Nanobody design against a DUF86 domain-containing protein

The target is a bacterial DUF86 domain-containing protein.

Target sequence: MRDYKLYLSDILESAKKILDYTKNITYDEFMLDSKTIDAVVRNLEIIGEAANKIPEKITALYPEIPWRSMIGMRNLLVHEYFGVSIKIIWETIKRDIPDLIKKIENINL

Starting nanobody: QVQLVESGGGLVQAGGSLRLSCAASGSTSGIIVSGWYRQAPGKQRELVAAIDLNGKTTYADSVKGRFTLSRDNAKNTVYLQMNSLKPEDTAVYYCNVDLYSDYWGQGTQVTVSS

Predicted complex (target, then binder):
């Protein structure tokens, strides 16, 4: 079995990539940048896939980390390919991703 | 390689108490999270409690307020204090750690009679 710390590292790395890809751009610029949107979507999917592999003893111990939200976002992106709201993706980037990074870094990796 | 040794189980009447110990030896560097699981006959193994290096804990709803998990970092040992035991707590109890999550010892039997 792969060590869950590697999955946490995958989440953290992908979250940081999302912030890097979208720094210094506006929502209007993001909406028109299909390449950056695709890169962000791919990394959101990686985050959800990795979160789904974290053992219960870890997810139960750190309930402040939004495990279900990460998995839910991935499921939404995979199943709602048409009509996926770019605004929802943007709000995830600006609100949830920075908070996720902070929370994961606090569990002493 | 790590060794995890569970001890402290036994037969106790309902309302009684037991203290389980999980002693880790060998290559214990890098263990951050330790947990107790239990498995009753015919049931799936379930998480009972977990604790990290800083003493943060979580408990299954069925044991909250009755069980307390603590750790002694100097001895690489975690303790599960089980109070107000019920027949439903009857199970084999297993210790498990995050670095070696595929490793399961023999466990320690807890039997609570009515």

The site combines the target's N-terminal residues, a largely helical stretch from Glu56 to Glu64, and the C-terminal Asn108 and Leu109. Numbering is sequential along each chain and follows no antibody scheme. All structures and binding effects here are predicted, not measured.

Each trial mutates the template, the best design so far. Mutated residues always belong to the binder, and the residues they contact to the target.

Trial 1. V97T/D98T alters CDR3, where Val97 grazes target Lys57 and Asp98 hydrogen-bonds to and packs against Tyr4. If the binder takes on these mutations, engagement will likely be impaired. No reliable pose emerges. Losing the carboxylate beside Tyr4 may matter, but the two changes cannot be separated.

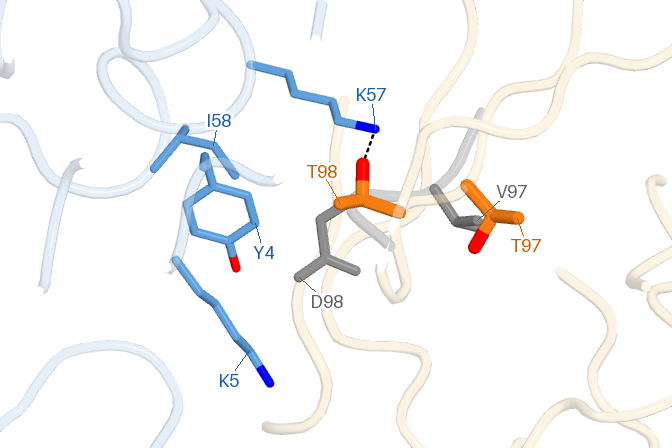
D98T and V97T near target Tyr4, Lys5 and Lys57, with old side chains gray, new ones orange and target residues blue. Dashes in these pictures mark polar contacts in a single prediction; the text goes by what most predictions agree on, which may be fewer bonds.

Trial 2. Consider V33I/I51S/D52E/D98E. Val33 in CDR1 rests on target Lys57, Ile58 and Leu61, Ile51 in CDR2 brushes Leu61, and Asp52 and Asp98 hydrogen-bond to Tyr62 and Tyr4, respectively. The set tends to worsen predicted binding and leaves placement uncertain. Three substitutions add a carbon at existing contacts, perhaps disturbing a close fit.

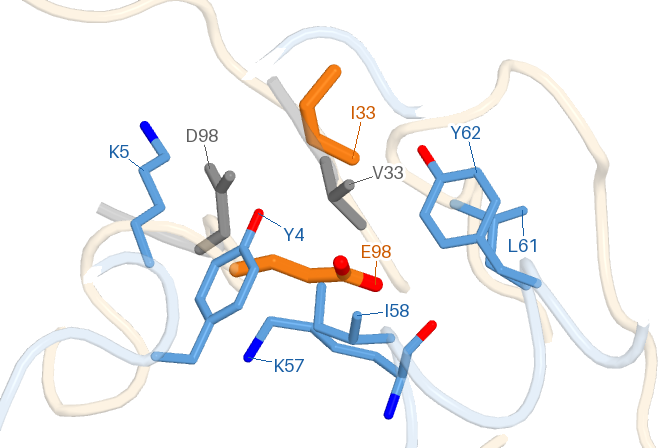
D98E and V33I overlaid on the template pose, near target Tyr4, Lys57 and Leu61.

Trial 3. I32L/A50Y changes Ile32 in CDR1, which lies against target Lys5, and Ala50 in CDR2, which lies against Lys57. It weakens predicted binding, with no dependable pose. A tyrosine ring may not fit where a methyl group sits.

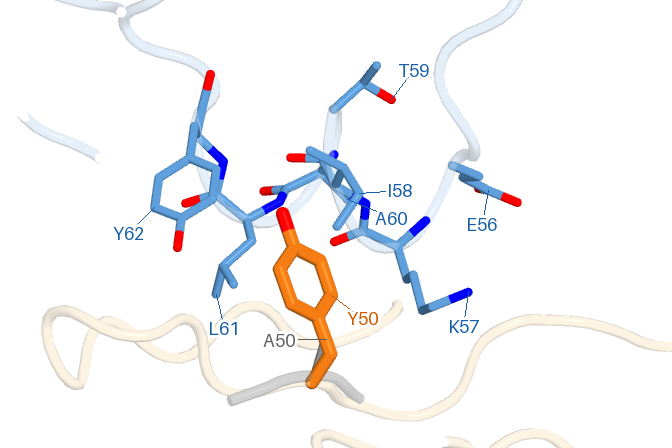
A50Y overlaid on the template pose, near target Lys57 and Leu61.

Trial 4. A50Y/N54S again replaces Ala50 beside target Lys57, along with Asn54, which skims Asn108. This variant's computed binding is weaker than the template's, and its position is unresolved. The recurring tyrosine strengthens the suspicion of crowding without isolating it.

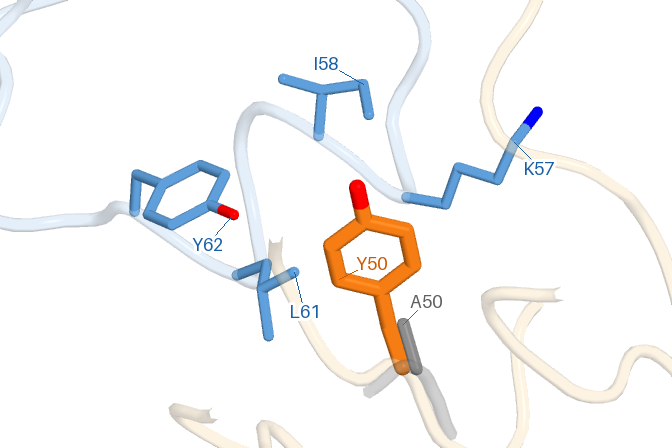
A50Y overlaid on the template pose, near target Lys57, Ile58 and Tyr62.

Trial 5. L53R/L99G replaces Leu53 in CDR2, which has no stable contact, and Leu99 in CDR3, which grazes target Asp3. With both in place, the target is predicted to be engaged better. Arg53 lightly touches Asn108, and the Gly99 backbone hydrogen-bonds to Lys5. Binder Asp102 gains a salt bridge with Lys57, while binder Lys56 stops packing on Leu61. Glycine's flexibility may let CDR3 settle closer, although Arg53 could also contribute. This variant becomes the template.

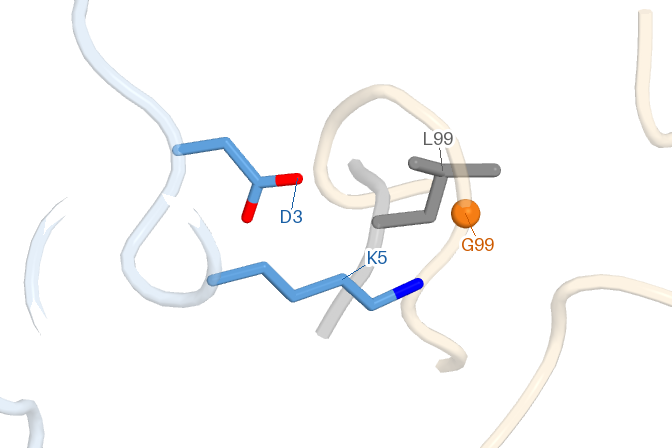
L99G near target Asp3 and Lys5.

Trial 6. In G30D/I32T/G99F/S101G, Gly30 brushes target Lys5, Ile32 packs against Lys5 and Leu109, Gly99 bonds to Lys5, and Ser101 has no regular partner. If the binder takes on all four, engagement will likely be preserved. Thr32 keeps both contacts, Asp30 and Phe99 make no lasting ones, and Gly101 grazes Asp3. Renewed packing of binder Ala50 on Lys57 and binder Lys56 on Leu61 may offset the lost bond. The template stays.

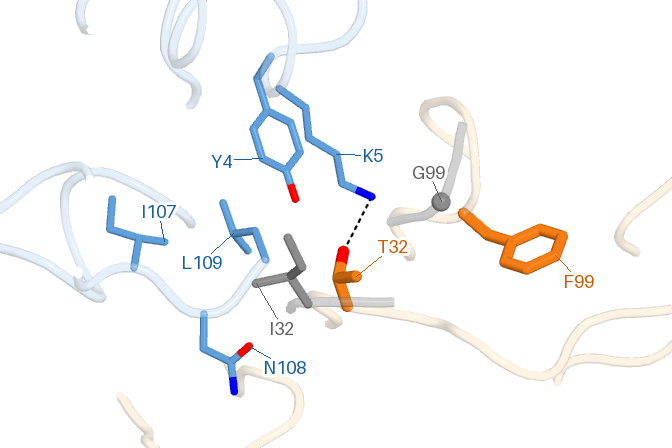
I32T and G99F near target Tyr4, Lys5 and Leu109.

Trial 7. Consider N54Q/K56R in CDR2. Asn54 skims target Asn108, while Lys56 hydrogen-bonds to the Leu61 backbone, packs against Tyr62 and forms a salt bridge with Glu64. The pair tends to worsen modelled binding and gives no trustworthy pose. Both changes preserve chemical character, so the cause is unclear.

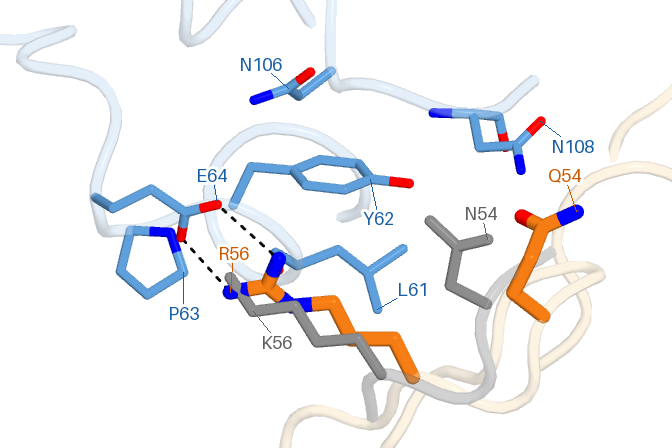
K56R and N54Q near target Leu61, Glu64 and Asn108.

Trial 8. K56R/T58D changes Lys56, the partner of target Glu64, and Thr58 in CDR2, which bonds to the Ala60 backbone and lies on Ala60 and Leu61. It greatly weakens predicted binding, leaving no settled pose. Aspartate probably suits this spot poorly, since it brings charge toward nonpolar side chains and a backbone carbonyl.

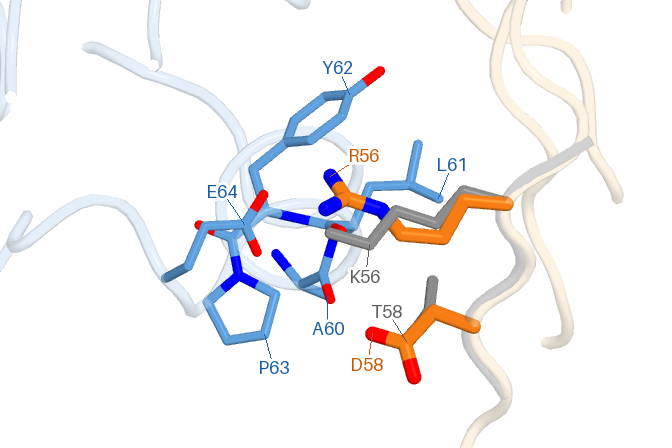
K56R and T58D overlaid on the template pose, near target Ala60, Leu61 and Glu64.

Trial 9. V33R/A50V/D52W/D98F replaces Val33 on target Lys57 and Leu61, Ala50 on Leu61, Asp52 at Tyr62, and Asp98 at Tyr4 and Lys5. Computed binding is far weaker than the template's, with no credible placement. Every side chain grows, two hydrogen-bonding carboxylates vanish and arginine may repel Lys57, any of which could be responsible.

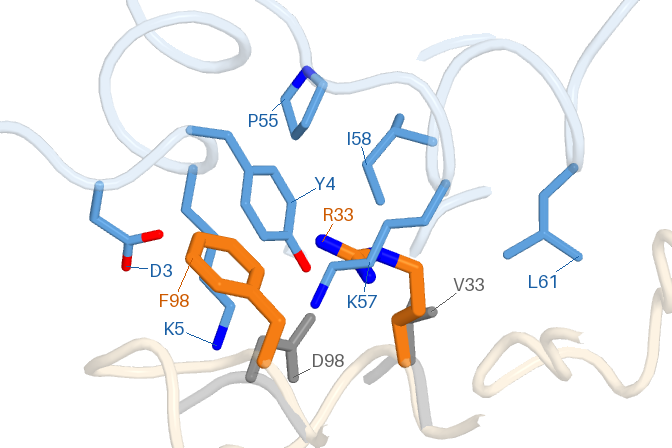
D98F and V33R overlaid on the template pose, near target Tyr4, Lys57 and Leu61.

Trial 10. K56M/N96R/G99V/S101Y alters Lys56, paired with target Glu64, and three CDR3 residues: Asn96, bonded to Lys57, Gly99, bonded to Lys5, and the unengaged Ser101. With these in place, modelled engagement is much worse and the pose is undetermined. Methionine cannot form the salt bridge, and Arg96 would plausibly repel Lys57.

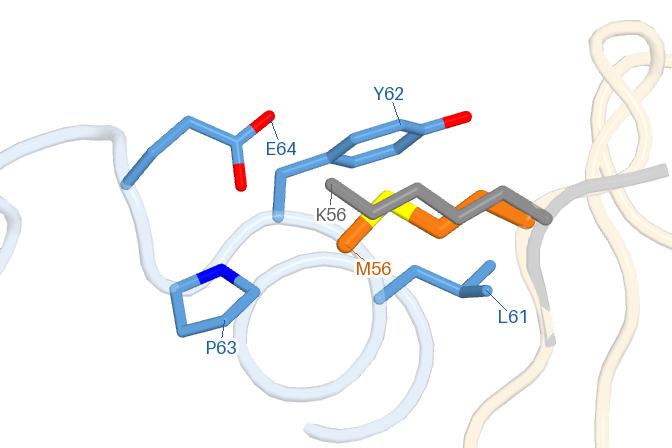
K56M overlaid on the template pose, near target Leu61, Tyr62 and Glu64.

Trial 11. R53H/D102S replaces Arg53, lightly touching target Asn108, and Asp102, salt-bridged to Lys57. If the binder takes on this pair, engagement will likely be severely impaired. No firm pose is found. Serine cannot balance the charge of Lys57, a plausible cause, though His53 may share the blame.

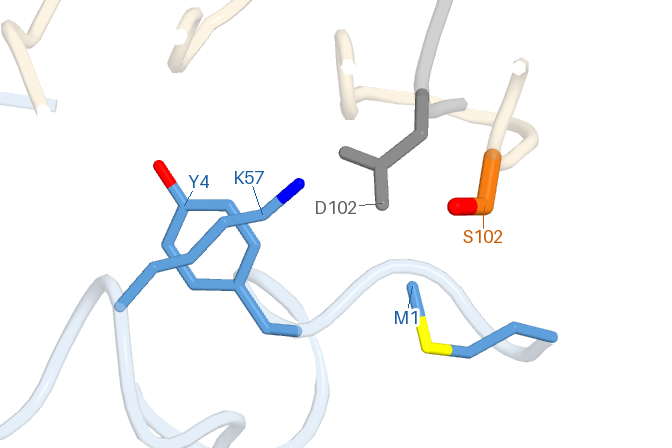
D102S near target Met1, Tyr4 and Lys57.

Trial 12. Consider D52N/G99R, at residues hydrogen-bonded to target Tyr62 and Lys5, respectively. It tends to worsen predicted binding sharply, and the complex is poorly defined. Phenylalanine is tolerated at 99 in trial 6, so positive charge near Lys5, or the lost charge at 52, seems a likelier cause than bulk.

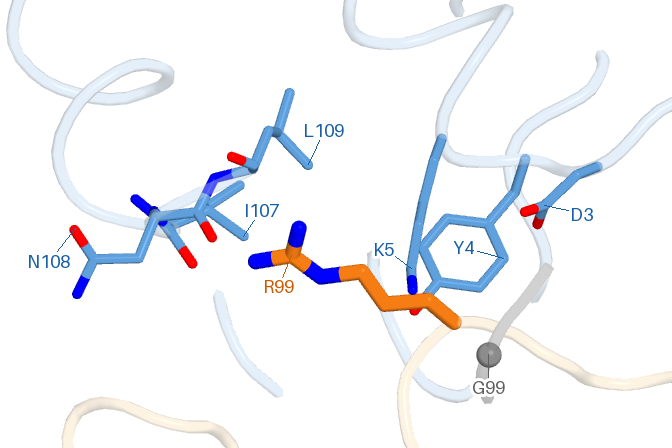
G99R overlaid on the template pose, near target Asp3, Tyr4 and Lys5.

Trial 13. I32Y/A50M enlarges Ile32, which contacts target Lys5 and Leu109, and Ala50, which contacts Leu61. It markedly weakens computed binding, without a reliable pose. Crowding at either position is plausible, and the smaller threonine is accommodated at 32 in trial 6.

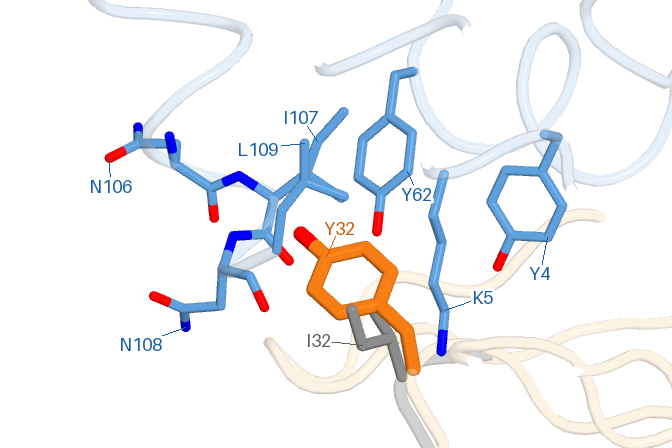
I32Y overlaid on the template pose, near target Lys5, Tyr62 and Leu109.

Trial 14. K56D/D98E changes Lys56, salt-bridged to target Glu64, and Asp98, bonded to Tyr4. This variant's predicted binding is far weaker than the template's, and it finds no clear position. Asp56 likely turns attraction into repulsion, while the longer Glu98 may misplace its carboxylate.

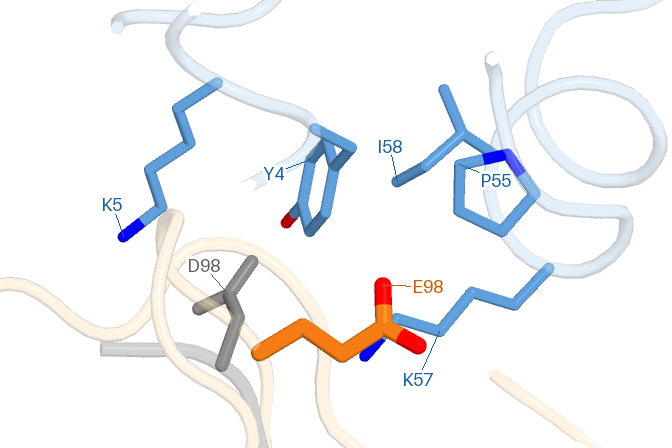
D98E overlaid on the template pose, near target Tyr4, Lys5 and Lys57.

Trial 15. D52N/K56R/T58A/G99L alters residues that hydrogen-bond, in order, to target Tyr62, the Leu61 backbone, the Ala60 backbone and Lys5. With these in place, modelled engagement is much worse and placement is uncertain. D52N recurs from trial 12 and Leu99 reverses a mutation from trial 5, but no single cause is established.

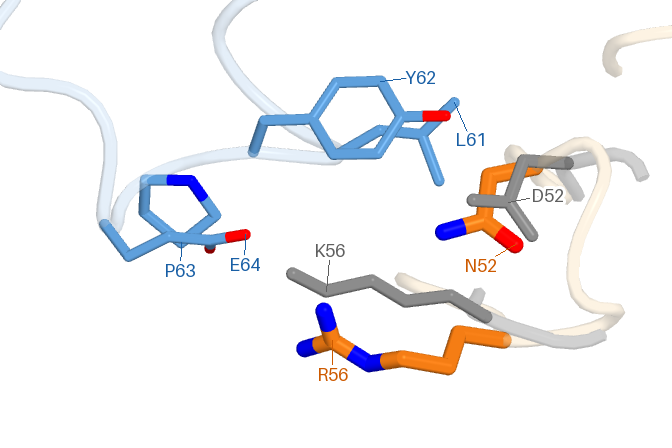
K56R and D52N overlaid on the template pose, near target Leu61, Tyr62 and Glu64.

Trial 16. V97P/D98L replaces Val97, grazing target Lys57, and Asp98, against Tyr4 and Lys5. If the binder takes on both, engagement will likely be badly impaired. No dependable pose results. Leucine cannot supply a side-chain hydrogen bond, and proline may distort CDR3.

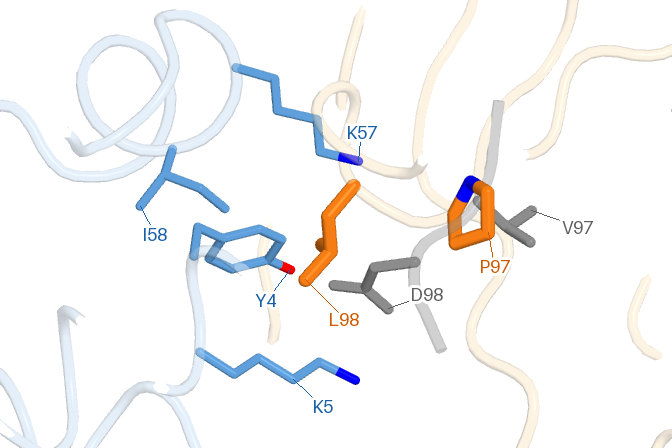
D98L and V97P overlaid on the template pose, near target Tyr4, Lys5 and Lys57.

Trial 17. Consider K56F/V97I, where Lys56 contacts target Leu61, Tyr62 and Glu64, and Val97 brushes Lys57. It tends to worsen computed binding greatly, leaving the pose unresolved. Phenylalanine could pack against Tyr62 but offers neither charge nor a side-chain hydrogen bond, which probably matters more than the extra carbon at 97.

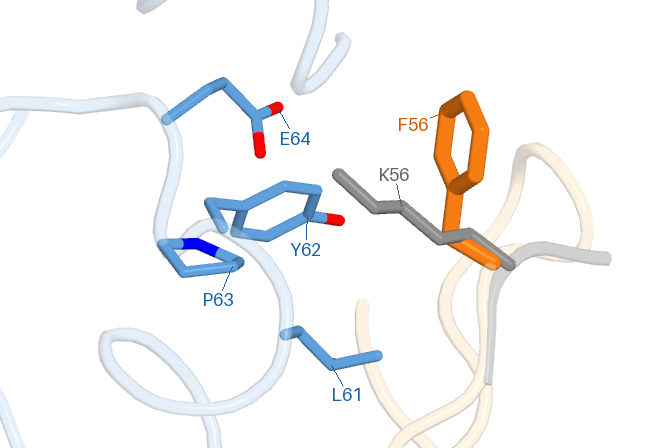
K56F overlaid on the template pose, near target Leu61, Tyr62 and Glu64.

Trial 18. T58A/Y100D replaces Thr58, bonded to the target's Ala60 backbone, and Tyr100 in CDR3, which skims Asp3. It improves predicted binding. Ala58 loses the hydrogen bond but still packs against Ala60 and Leu61, Asp100 has no stable partner, and binder Ala50 regains Lys57. A small nonpolar group apparently suffices at 58, so T58A alone is unlikely to explain trial 15. The contacts do not clearly account for the gain. This variant becomes the template.

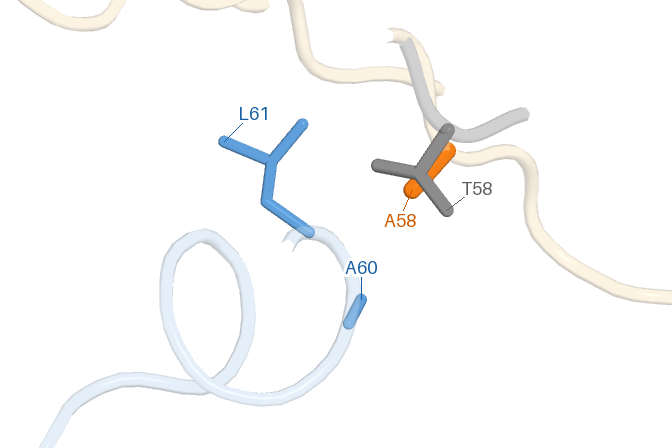
T58A near target Ala60 and Leu61.

Trial 19. G55N/K56R/S101E/D102E changes the unengaged Gly55 in CDR2 and Ser101 in CDR3, plus Lys56 and Asp102, salt-bridged to target Glu64 and Lys57, respectively. Predicted binding is stronger than the template's. Both bridges survive, and Arg56 keeps the Leu61 backbone bond and Tyr62 contact while also packing on Leu61. Asn55 and Glu101 remain unengaged. Binder Asp52 reaches Leu109, Asn54 bonds to the Asn108 backbone and Asp98 meets Met1, while Val33 loses Ile58, and Leu47 and Ala50 lose Lys57. The gain may come from this shift toward the target's termini. K56R also appears in three poorer variants, so its value seems to depend on accompanying mutations. All four are kept.

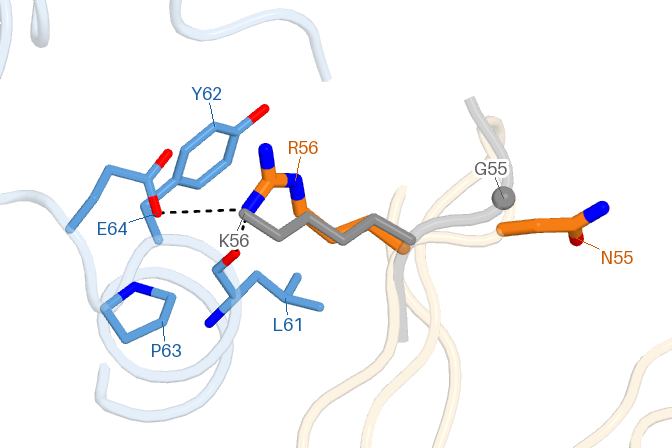
K56R and G55N near target Leu61, Tyr62 and Glu64.

The best design overall comes from trial 19 and carries L53R/G55N/K56R/T58A/L99G/Y100D/S101E/D102E. It is predicted to bind far better than the starting nanobody, with moderate confidence in the interface.

Final nanobody: QVQLVESGGGLVQAGGSLRLSCAASGSTSGIIVSGWYRQAPGKQRELVAAIDRNNRTAYADSVKGRFTLSRDNAKNTVYLQMNSLKPEDTAVYYCNVDGDEEYWGQGTQVTVSS

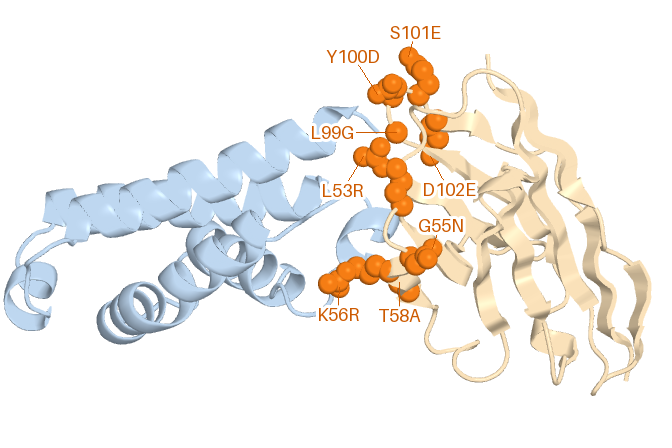
The final complex, with the target pale blue, the binder pale orange and side chains that differ from the start as orange spheres.

The predictions favor complementary charges around a compact nonpolar patch, although no mutation is tested alone. Target Lys57 draws a hydrogen bond from binder Asn96 and, in the final model, salt bridges from Asp98 and Glu102. Either acid serves at 102, but every variant replacing Asp98 fares worse, even with glutamate. Target Glu64 and the Leu61 backbone call for lysine or arginine at binder position 56.

Small side chains at binder positions 33 and 58 cover target Leu61 and its neighbors, with framework Leu47 against Glu56. At the target's C-terminus, binder Ile32 and Asp52 pack on Leu109, while Arg53 and Asn54 bond to the backbones of Leu109 and Asn108. Glycine at 99 accompanies a predicted gain, but its bond to Lys5 appears dispensable.

The predictions argue against enlarging binder Val33 or Ala50, replacing Asp52 or Asp98, removing the charge at 56 or 102, putting an acid at 58, and bringing positive charge near target Lys5 or Lys57.